The nanobody covers a surface of a Brix domain-containing protein from a Micrarchaeota archaeon where helices meet β-strands and hydrophobic side chains lie among charged ones.

Target sequence: MITTSRYPSAKTRELAKRIAGKLRTFYVARGKKTIDGIAGHARKKGESEIIVIEEKDGIPEFASAIEVSETGKWKWARRTPVSEYAV

Starting nanobody: QVQLQESGGGLVQAGGSLRLSCAASGTISLIIETGWYRQAPGKERELVAGITFGGSTNYADSVKGRFTISRDNAKNTVYLQMNSLKPEDTAVYYCAVEKLVLGRPLKTVTYWGQGTQVTVSS

A model of the two together, with the target as the first chain:
Amino acid sequence: MITTSRYPSAKTRELAKRIAGKLRTFYVARGKKTIDGIAGHARKKGESEIIVIEEKDGIPEFASAIEVSETGKWKWARRTPVSEYAV
Amino acid sequence: QVQLQESGGGLVQAGGSLRLSCAASGTISLIIETGWYRQAPGKERELVAGITFGGSTNYADSVKGRFTISRDNAKNTVYLQMNSLKPEDTAVYYCAVEKLVLGRPLKTVTYWGQGTQVTVSS
């Protein structure tokens, strides 16, 4: 399951949707949901991992993973920077 | 970069069982699919089993009902349980990871293990 930080820019939303397509999973709009709310939604869908696309000043910077157990408990896992390589 | 280490191969009698392991290390986030492939002498490499980001599994018809792929996310390890082995299953078995790399543009990269020999005697 892929989502964003709260109040995402269009760039961040579009990147999150593209990542969801590449991972063959679904995108969920963040809205005002808490992490507990998102983890509960992931549990209902049988998902064990959530990727949150985070931004700074409207620019996507990180993909942060949340691990969701079969009991619905969750924790932050790893954080992967968005690469800016351009040639 | 992703490094893959296969283990669990060897010599086994027909009808026997083996469990292959693929331990991943390095930058292991955003894995699209992990798969087991095999290549017998004189044949092309073929997909045996795969497991996706969401946990969906797929199998070659020749191994359905005999082989099971599973994943332990805490250990970053994918397993192939091989039961009811046949001489036709003799091959080098490779683990492969298809990974999404975040960038502009987004890229998909495939990493391969070194392979482990499985030999099934009659």
């Amino acid at each position: 399951m892929i989502t964003t930080s709260r109040y995402p820019s269009a760039k961040t939303r579009e990147l999150a949707k593209r990542i969801a397509g590449k991972l063959r999973t679904f995108y969920v709009a963040r809205g005002k949901k808490t992490i507990d709310g998102i983890a509960g939604h992931a549990r209902k869908k049988g998902e064990s991992e959530i990727i949150v696309i985070e931004e700074k000043d409207g620019i996507p910077e990180f993909a942060s993973a949340i691990e969701v157990s079969e009991t619905g408990k969750w924790k932050w896992a790893r954080r992967t920077p968005v690469s800016e390589y351009a040639v | 970069q992703v490094q893959l280490q296969e283990s669990g191969g060897g010599l086994v009698q027909a009808g026997g069982s083996l469990r292959l392991s693929c331990a991943a290390s390095g930058t292991i986030s955003l894995i699209i699919e992990t798969g087991w492939y095999r290549q017998a002498p004189g044949k092309e490499r073929e997909l045996v089993a795969g497991i996706t980001f969401g946990g969906s599994t797929n199998y070659a018809d020749s191994v359905k009902g005999r082989f099971t792929i599973s994943r332990d996310n805490a250990k970053n390890t994918v397993y192939l349980q091989m039961n009811s082995l046949k001489p036709e299953d003799t091959a080098v078995y490779y683990c492969a990871v298809e990974k999404l790399v975040l960038g502009r543009p987004l890229k998909t990269v495939t990493y391969w293990g070194q392979g482990t020999q499985v030999t099934v005697s009659s």

Residues are numbered sequentially along each chain, without an antibody numbering scheme. All structures are computed, and so is every verdict on whether a mutation helps, hurts or preserves binding. Each variant is compared with the template, meaning the best design so far.

## Variant 1: positions 30 and 53

L30V and F53N make the modelled interaction much weaker. In the template, CDR1's Leu30 rests on target Ile51, while CDR2's Phe53 lies against target Leu23, Thr25, Glu49 and Ile51. Valine is shorter and asparagine is small and polar, so both probably cover this surface less well. The variant has no reliable pose to confirm that.

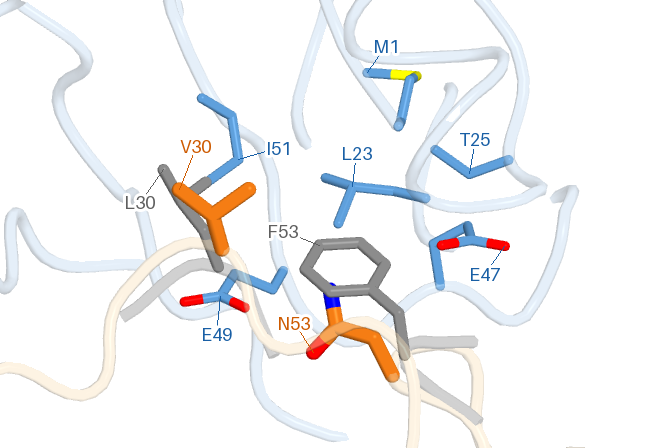
L30V and F53N laid onto the template's pose near target Leu23, Thr25, Glu49 and Ile51, with old side chains gray, new ones orange and target residues blue. Each close-up shows one of several predicted models, with close polar atoms joined by dashes; some don't hold up in repeat predictions, and the text doesn't count them.

## Variant 2: positions 33 and 103

With E33G and G103E, predicted binding drops sharply. Glycine cannot make the salt bridge from CDR1's Glu33 to target Arg24, and the new CDR3 glutamate replaces a glycine that only grazes target Ser83. No dependable pose emerges, so the cause stays open.

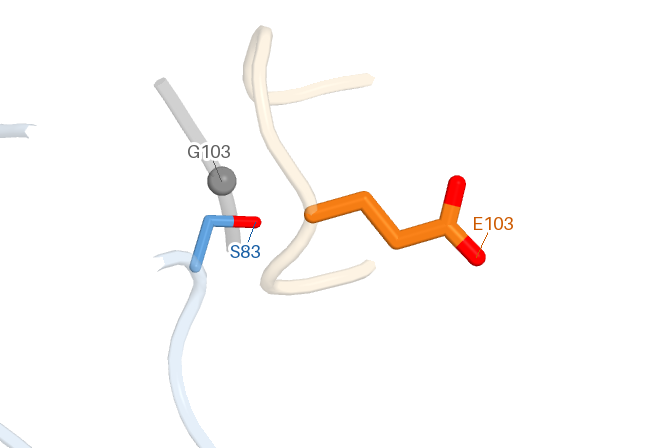
G103E beside target Ser83.

## Variant 3: positions 33 and 53

E33Y plus F53H also weakens the modelled interaction greatly. Tyrosine removes the charge that pairs with target Arg24, and histidine offers target Leu23 and Ile51 a smaller, more polar ring. Either could be costly, but the placement is too uncertain to tell.

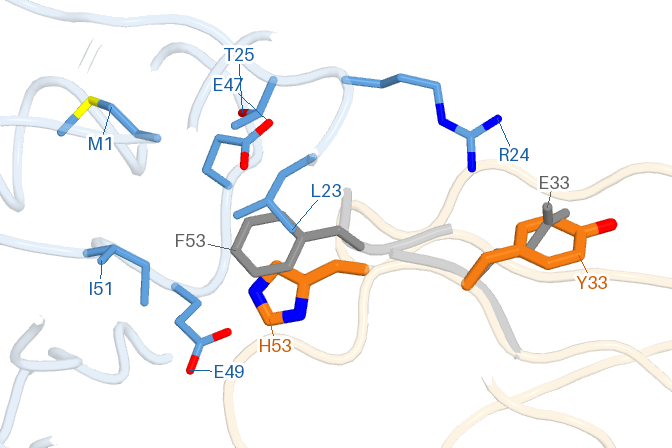
E33Y and F53H laid onto the template's pose near target Leu23, Arg24, Glu49 and Ile51.

## Variant 4: positions 29 and 52

The modelled interaction gets much stronger with S29M and T52Y. CDR1's Ser29 touches target Arg78 and hydrogen-bonds to Thr80. Methionine trades that bond for broad packing across the target's strands, reaching Ile51, Ala63 to Ala65 and Arg78 to Thr80, a good fit for a long, flexible side chain.

In CDR2, Tyr52 lies against target Arg24 and hydrogen-bonds to it, where threonine hardly reached. The binder's Ile28 backbone gains a bond to target Arg78. Glu33 loses its salt bridge, so that pairing appears dispensable here. This variant becomes the template.

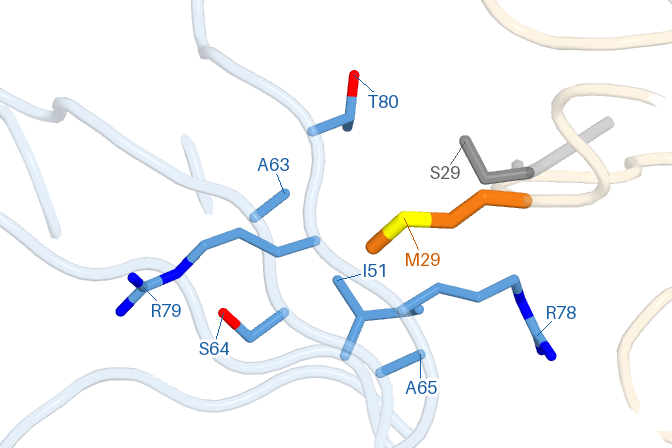
S29M among target Ile51, Ala63, Ala65, Arg78 and Thr80.

## Variant 5: positions 104 and 106

R104L and L106Y, both in CDR3, leave the modelled interaction far weaker. Leu104 loses arginine's glancing contacts with the target's C-terminal tail, while Tyr106 keeps target Arg18 and adds Lys22. Despite some gains elsewhere, CDR1 loses contacts with target Ile51, Arg78 and Thr80, suggesting that these mutations disturb how the whole binder sits.

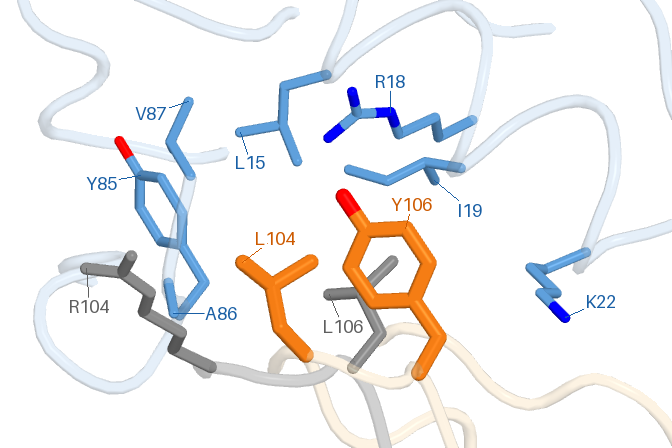
R104L and L106Y with target Arg18, Lys22 and Tyr85 to Val87.

## Variant 6: positions 53 and 103

Combining F53Y with G103E strengthens the modelled interaction. Tyr53 keeps a ring on target Leu23 and Thr25 and adds a hydrogen bond to Glu49, though it leaves Ile51. Glu103 only skims target Ser83 and Glu84, so the hydroxyl is the likelier source of the gain. Both mutations enter the template. Since G103E is tolerated here, suspicion for variant 2 shifts toward E33G.

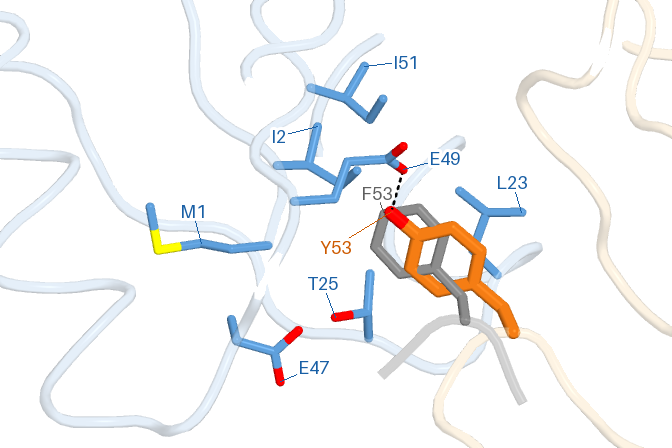
F53Y near target Leu23, Thr25, Glu49 and Ile51.

## Variant 7: positions 29 and 52

M29S with Y52A costs a great deal of predicted affinity. Ser29 recovers its hydrogen bond to target Thr80 but gives up methionine's reach across the strands, and Ala52 scarcely meets target Arg24. This mirrors variant 4, again without separating the two positions.

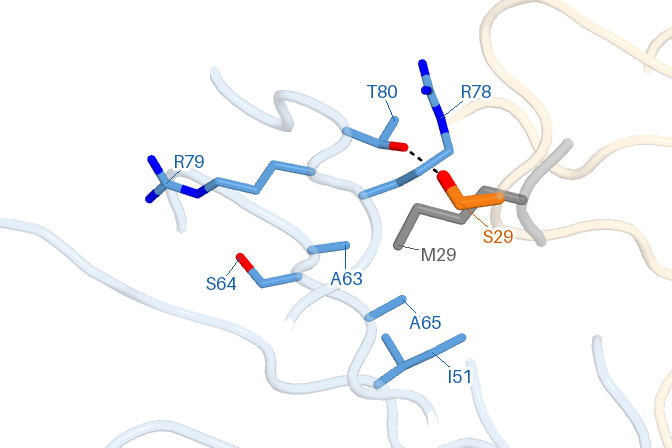
M29S against target Ile51, Ala63, Ala65, Arg78 and Thr80.

## Variant 8: positions 102, 103 and 106

Together, L102T, E103K and L106V make the modelled interaction much weaker. Thr102 still touches target Ile19 and Val82, but the backbone hydrogen bond to Ser83 disappears. Val106 keeps target Arg18 and loses Leu15, while Lys103 remains peripheral. Shortening both leucines plausibly loosens CDR3's fit against the helices.

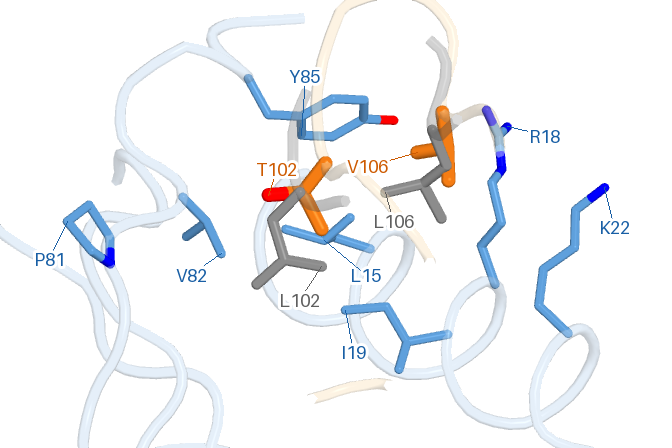
L102T and L106V near target Leu15, Arg18, Ile19 and Val82.

## Variant 9: positions 29, 30 and 104

Predicted binding falls steeply with M29S, L30F and R104A. The pose shifts, and Phe30 reaches beyond target Ile51 to Ile19, Ile53, Ala63 and Tyr85. Ser29 hydrogen-bonds to target Arg78 and Tyr85 but lacks methionine's broad packing, and Ala104 loses arginine's contact with Tyr85. Those losses may outweigh whatever the ring adds.

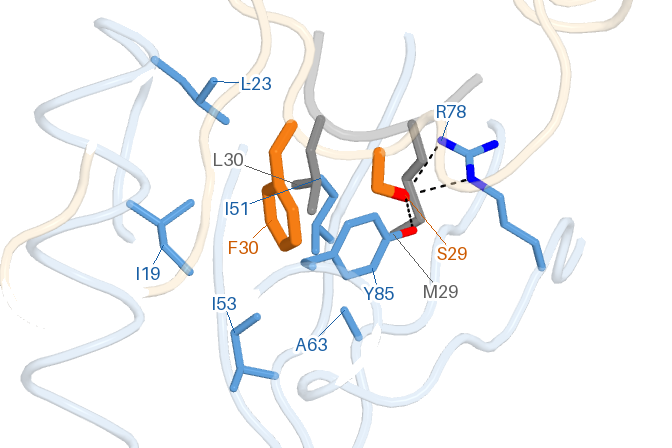
M29S and L30F among target Ile19, Ile51, Ile53, Ala63, Arg78 and Tyr85.

## Variant 10: positions 104 and 106

R104E and L106Q produce a far weaker modelled interaction. Glu104 drops the contact with target Tyr85. Gln106 merely brushes target Lys22, whereas leucine sits on Leu15 and Arg18, and the binder's Leu102 loses its backbone bond to target Ser83. A polar amide is probably a poor substitute for leucine on this helix.

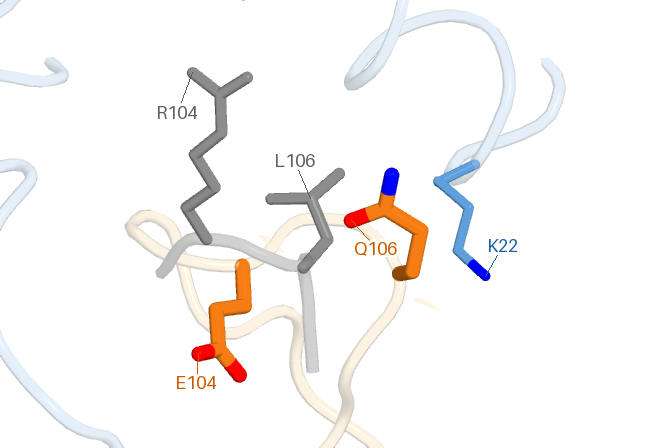
R104E and L106Q near target Lys22, with the old binder laid onto the new pose.

## Variant 11: positions 31, 52 and 53

I31V, Y52V and Y53F leave the modelled interaction about the same, and the template stays. Position 31 hardly touches target Leu23 either way. Val52 abandons target Arg24, and Phe53 swaps the hydrogen bond to Glu49 for packing on Glu49 and Ile51. That Tyr52 can go so cheaply points to Met29 as the main contributor in variants 4 and 7.

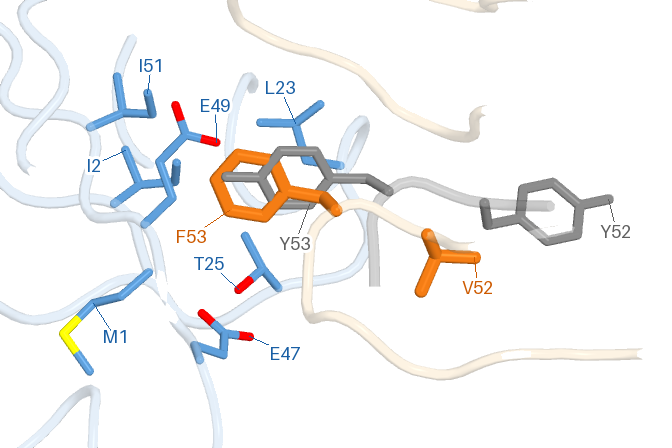
Y52V and Y53F with target Leu23, Thr25, Glu49 and Ile51.

## Variant 12: positions 103 and 104

Predicted binding is essentially unchanged by E103L and R104K. Leu103 picks up target Tyr85, while Lys104 lets go of it. One contact may simply replace the other, and neither mutation is kept.

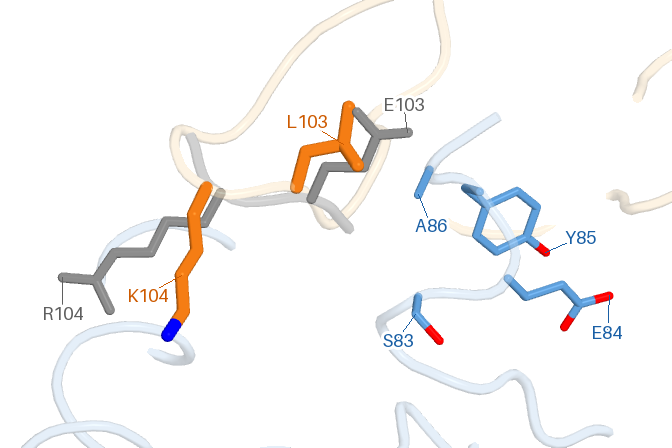
E103L and R104K beside target Ser83 to Ala86.

## Variant 13: positions 30, 32 and 99

L30F, I32L and K99R make the modelled interaction stronger. Leu30 reaches only target Ile51, but phenylalanine also engages Ile19, Ile53, Ala63 and Tyr85, a largely hydrophobic cluster suited to a big ring. Unlike in variant 9, Met29 remains beside it. Leu32 keeps isoleucine's contact with target Leu23.

In CDR3, Arg99 lies on target Tyr85 and hydrogen-bonds to the Val87 backbone, where lysine had no lasting contact. The binder's Thr27 and Ile28 also engage Tyr85, although Leu102 loses its bond to target Ser83. The mutations share the credit and form the new template.

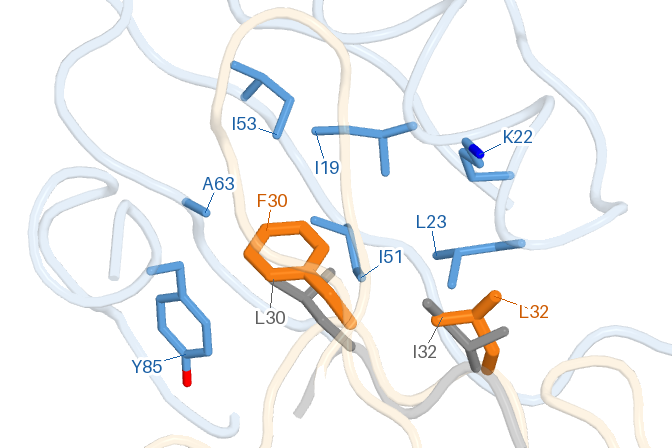
L30F and I32L among target Ile19, Leu23, Ile51, Ile53, Ala63 and Tyr85.

## Variant 14: positions 30, 52 and 104

With F30V, Y52R and R104E, the modelled interaction becomes much weaker. Val30 touches target Leu23 and Tyr85 but withdraws from the rest of the cluster, and CDR1 loses backbone bonds to Tyr85. Arg52 finds no steady partner. Glu104 replaces an arginine lying near the like charges of target Lys11 and Arg18 and forms a salt bridge with Arg18, yet this apparently cannot make up for the lost packing.

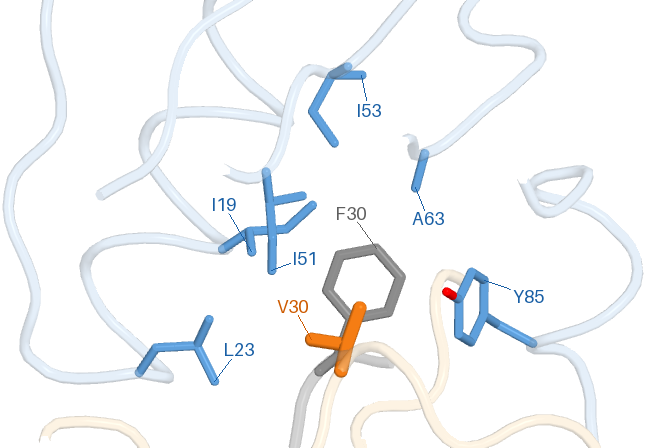
F30V facing target Ile19, Leu23, Ile51, Ile53, Ala63 and Tyr85.

## Variant 15: positions 28 and 52

I28L and Y52F weaken the modelled interaction. Leu28 makes a backbone bond to target Arg78, but loses isoleucine's packing there and its backbone bond to Tyr85. Its neighbours Thr27 and Met29 also release Tyr85. Position 52 has little contact before or after, so isoleucine's branching may be what helps hold CDR1 in shape.

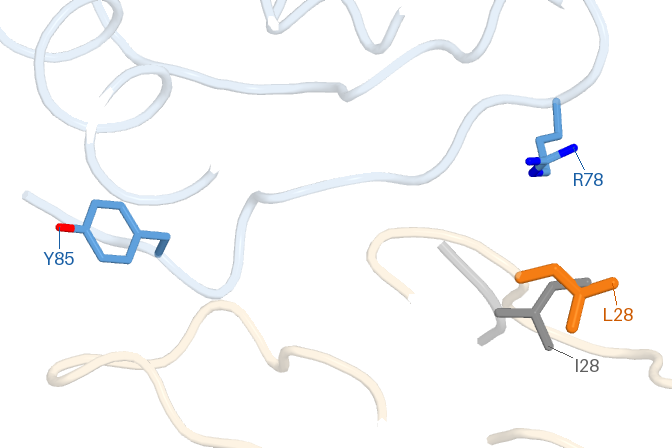
I28L with target Arg78 and Tyr85.

## Variant 16: positions 56 and 100

S56R and L100V give a stronger modelled interaction. CDR2 position 56 has no steady target contact as either residue, and CDR3's Val100 keeps target Lys22 and Leu23 while losing Ile19. Elsewhere, the binder's Leu32 gains target Arg24, and Tyr53 hydrogen-bonds to the target's Met1 backbone. The smaller valine may let the loops settle, but the contacts give no clear explanation. Both mutations join the template.

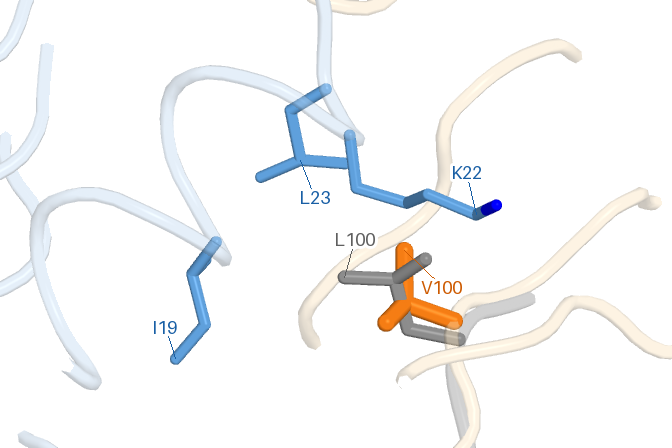
L100V near target Ile19, Lys22 and Leu23.

## Variant 17: positions 29 and 31

M29R with I31V greatly weakens the modelled interaction. Arg29 touches target Thr80 and hydrogen-bonds to the Pro81 backbone, but vacates Ile51, Ala63, Ala65, Arg78 and Tyr85. Phe30 also slips off target Ile53. Since I31V changes little and was tolerated in variant 11, the likely problem is a charged group on a mostly nonpolar patch.

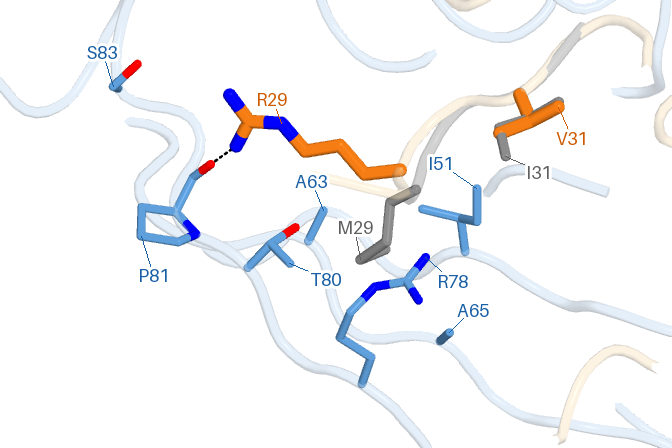
M29R and I31V with target Ile51, Ala63, Ala65, Arg78, Thr80 and Pro81.

## The resulting design

Variant 16 is the best overall, with a confidently modelled interface and far stronger predicted binding than the start. It carries S29M, L30F, I32L, T52Y, F53Y, S56R, K99R, L100V and G103E.

Final sequence: QVQLQESGGGLVQAGGSLRLSCAASGTIMFILETGWYRQAPGKERELVAGIYYGGRTNYADSVKGRFTISRDNAKNTVYLQMNSLKPEDTAVYYCAVERVVLERPLKTVTYWGQGTQVTVSS

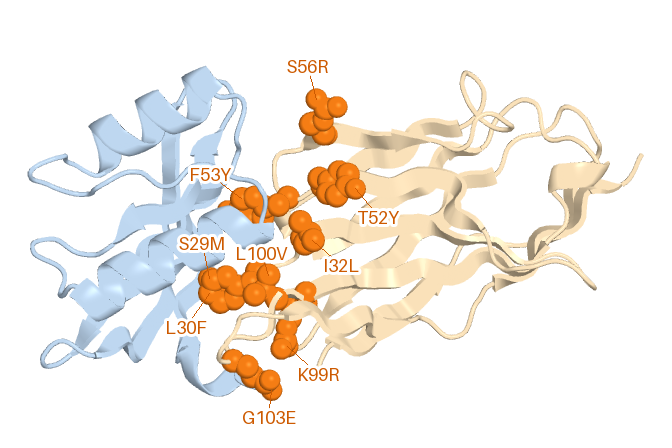
The final complex, with the target pale blue, the binder pale orange and side chains that differ from the start as orange spheres.

The predictions favor hydrophobic coverage from CDR1: methionine at 29 across the target's strands, phenylalanine at 30 against target Ile19, Ile51 and Ile53, and isoleucine at 28 with its backbone bonded to target Tyr85. Position 53 does well with tyrosine or phenylalanine over target Leu23 and Thr25. In CDR3, they favor Arg99 on the target's tail and aliphatic side chains against the helices, with valine at 100 and leucine at 102 and 106. Positions 31, 52 and 103 look more permissive.

Because every variant combines mutations, these preferences are inferences. The predictions argue against serine or arginine at 29, valine at 30, asparagine or histidine at 53, replacing Glu33 or the leucines at 102 and 106, and removing the positive charge at 104. Above all, they disfavor trading broad packing for an isolated hydrogen bond or salt bridge.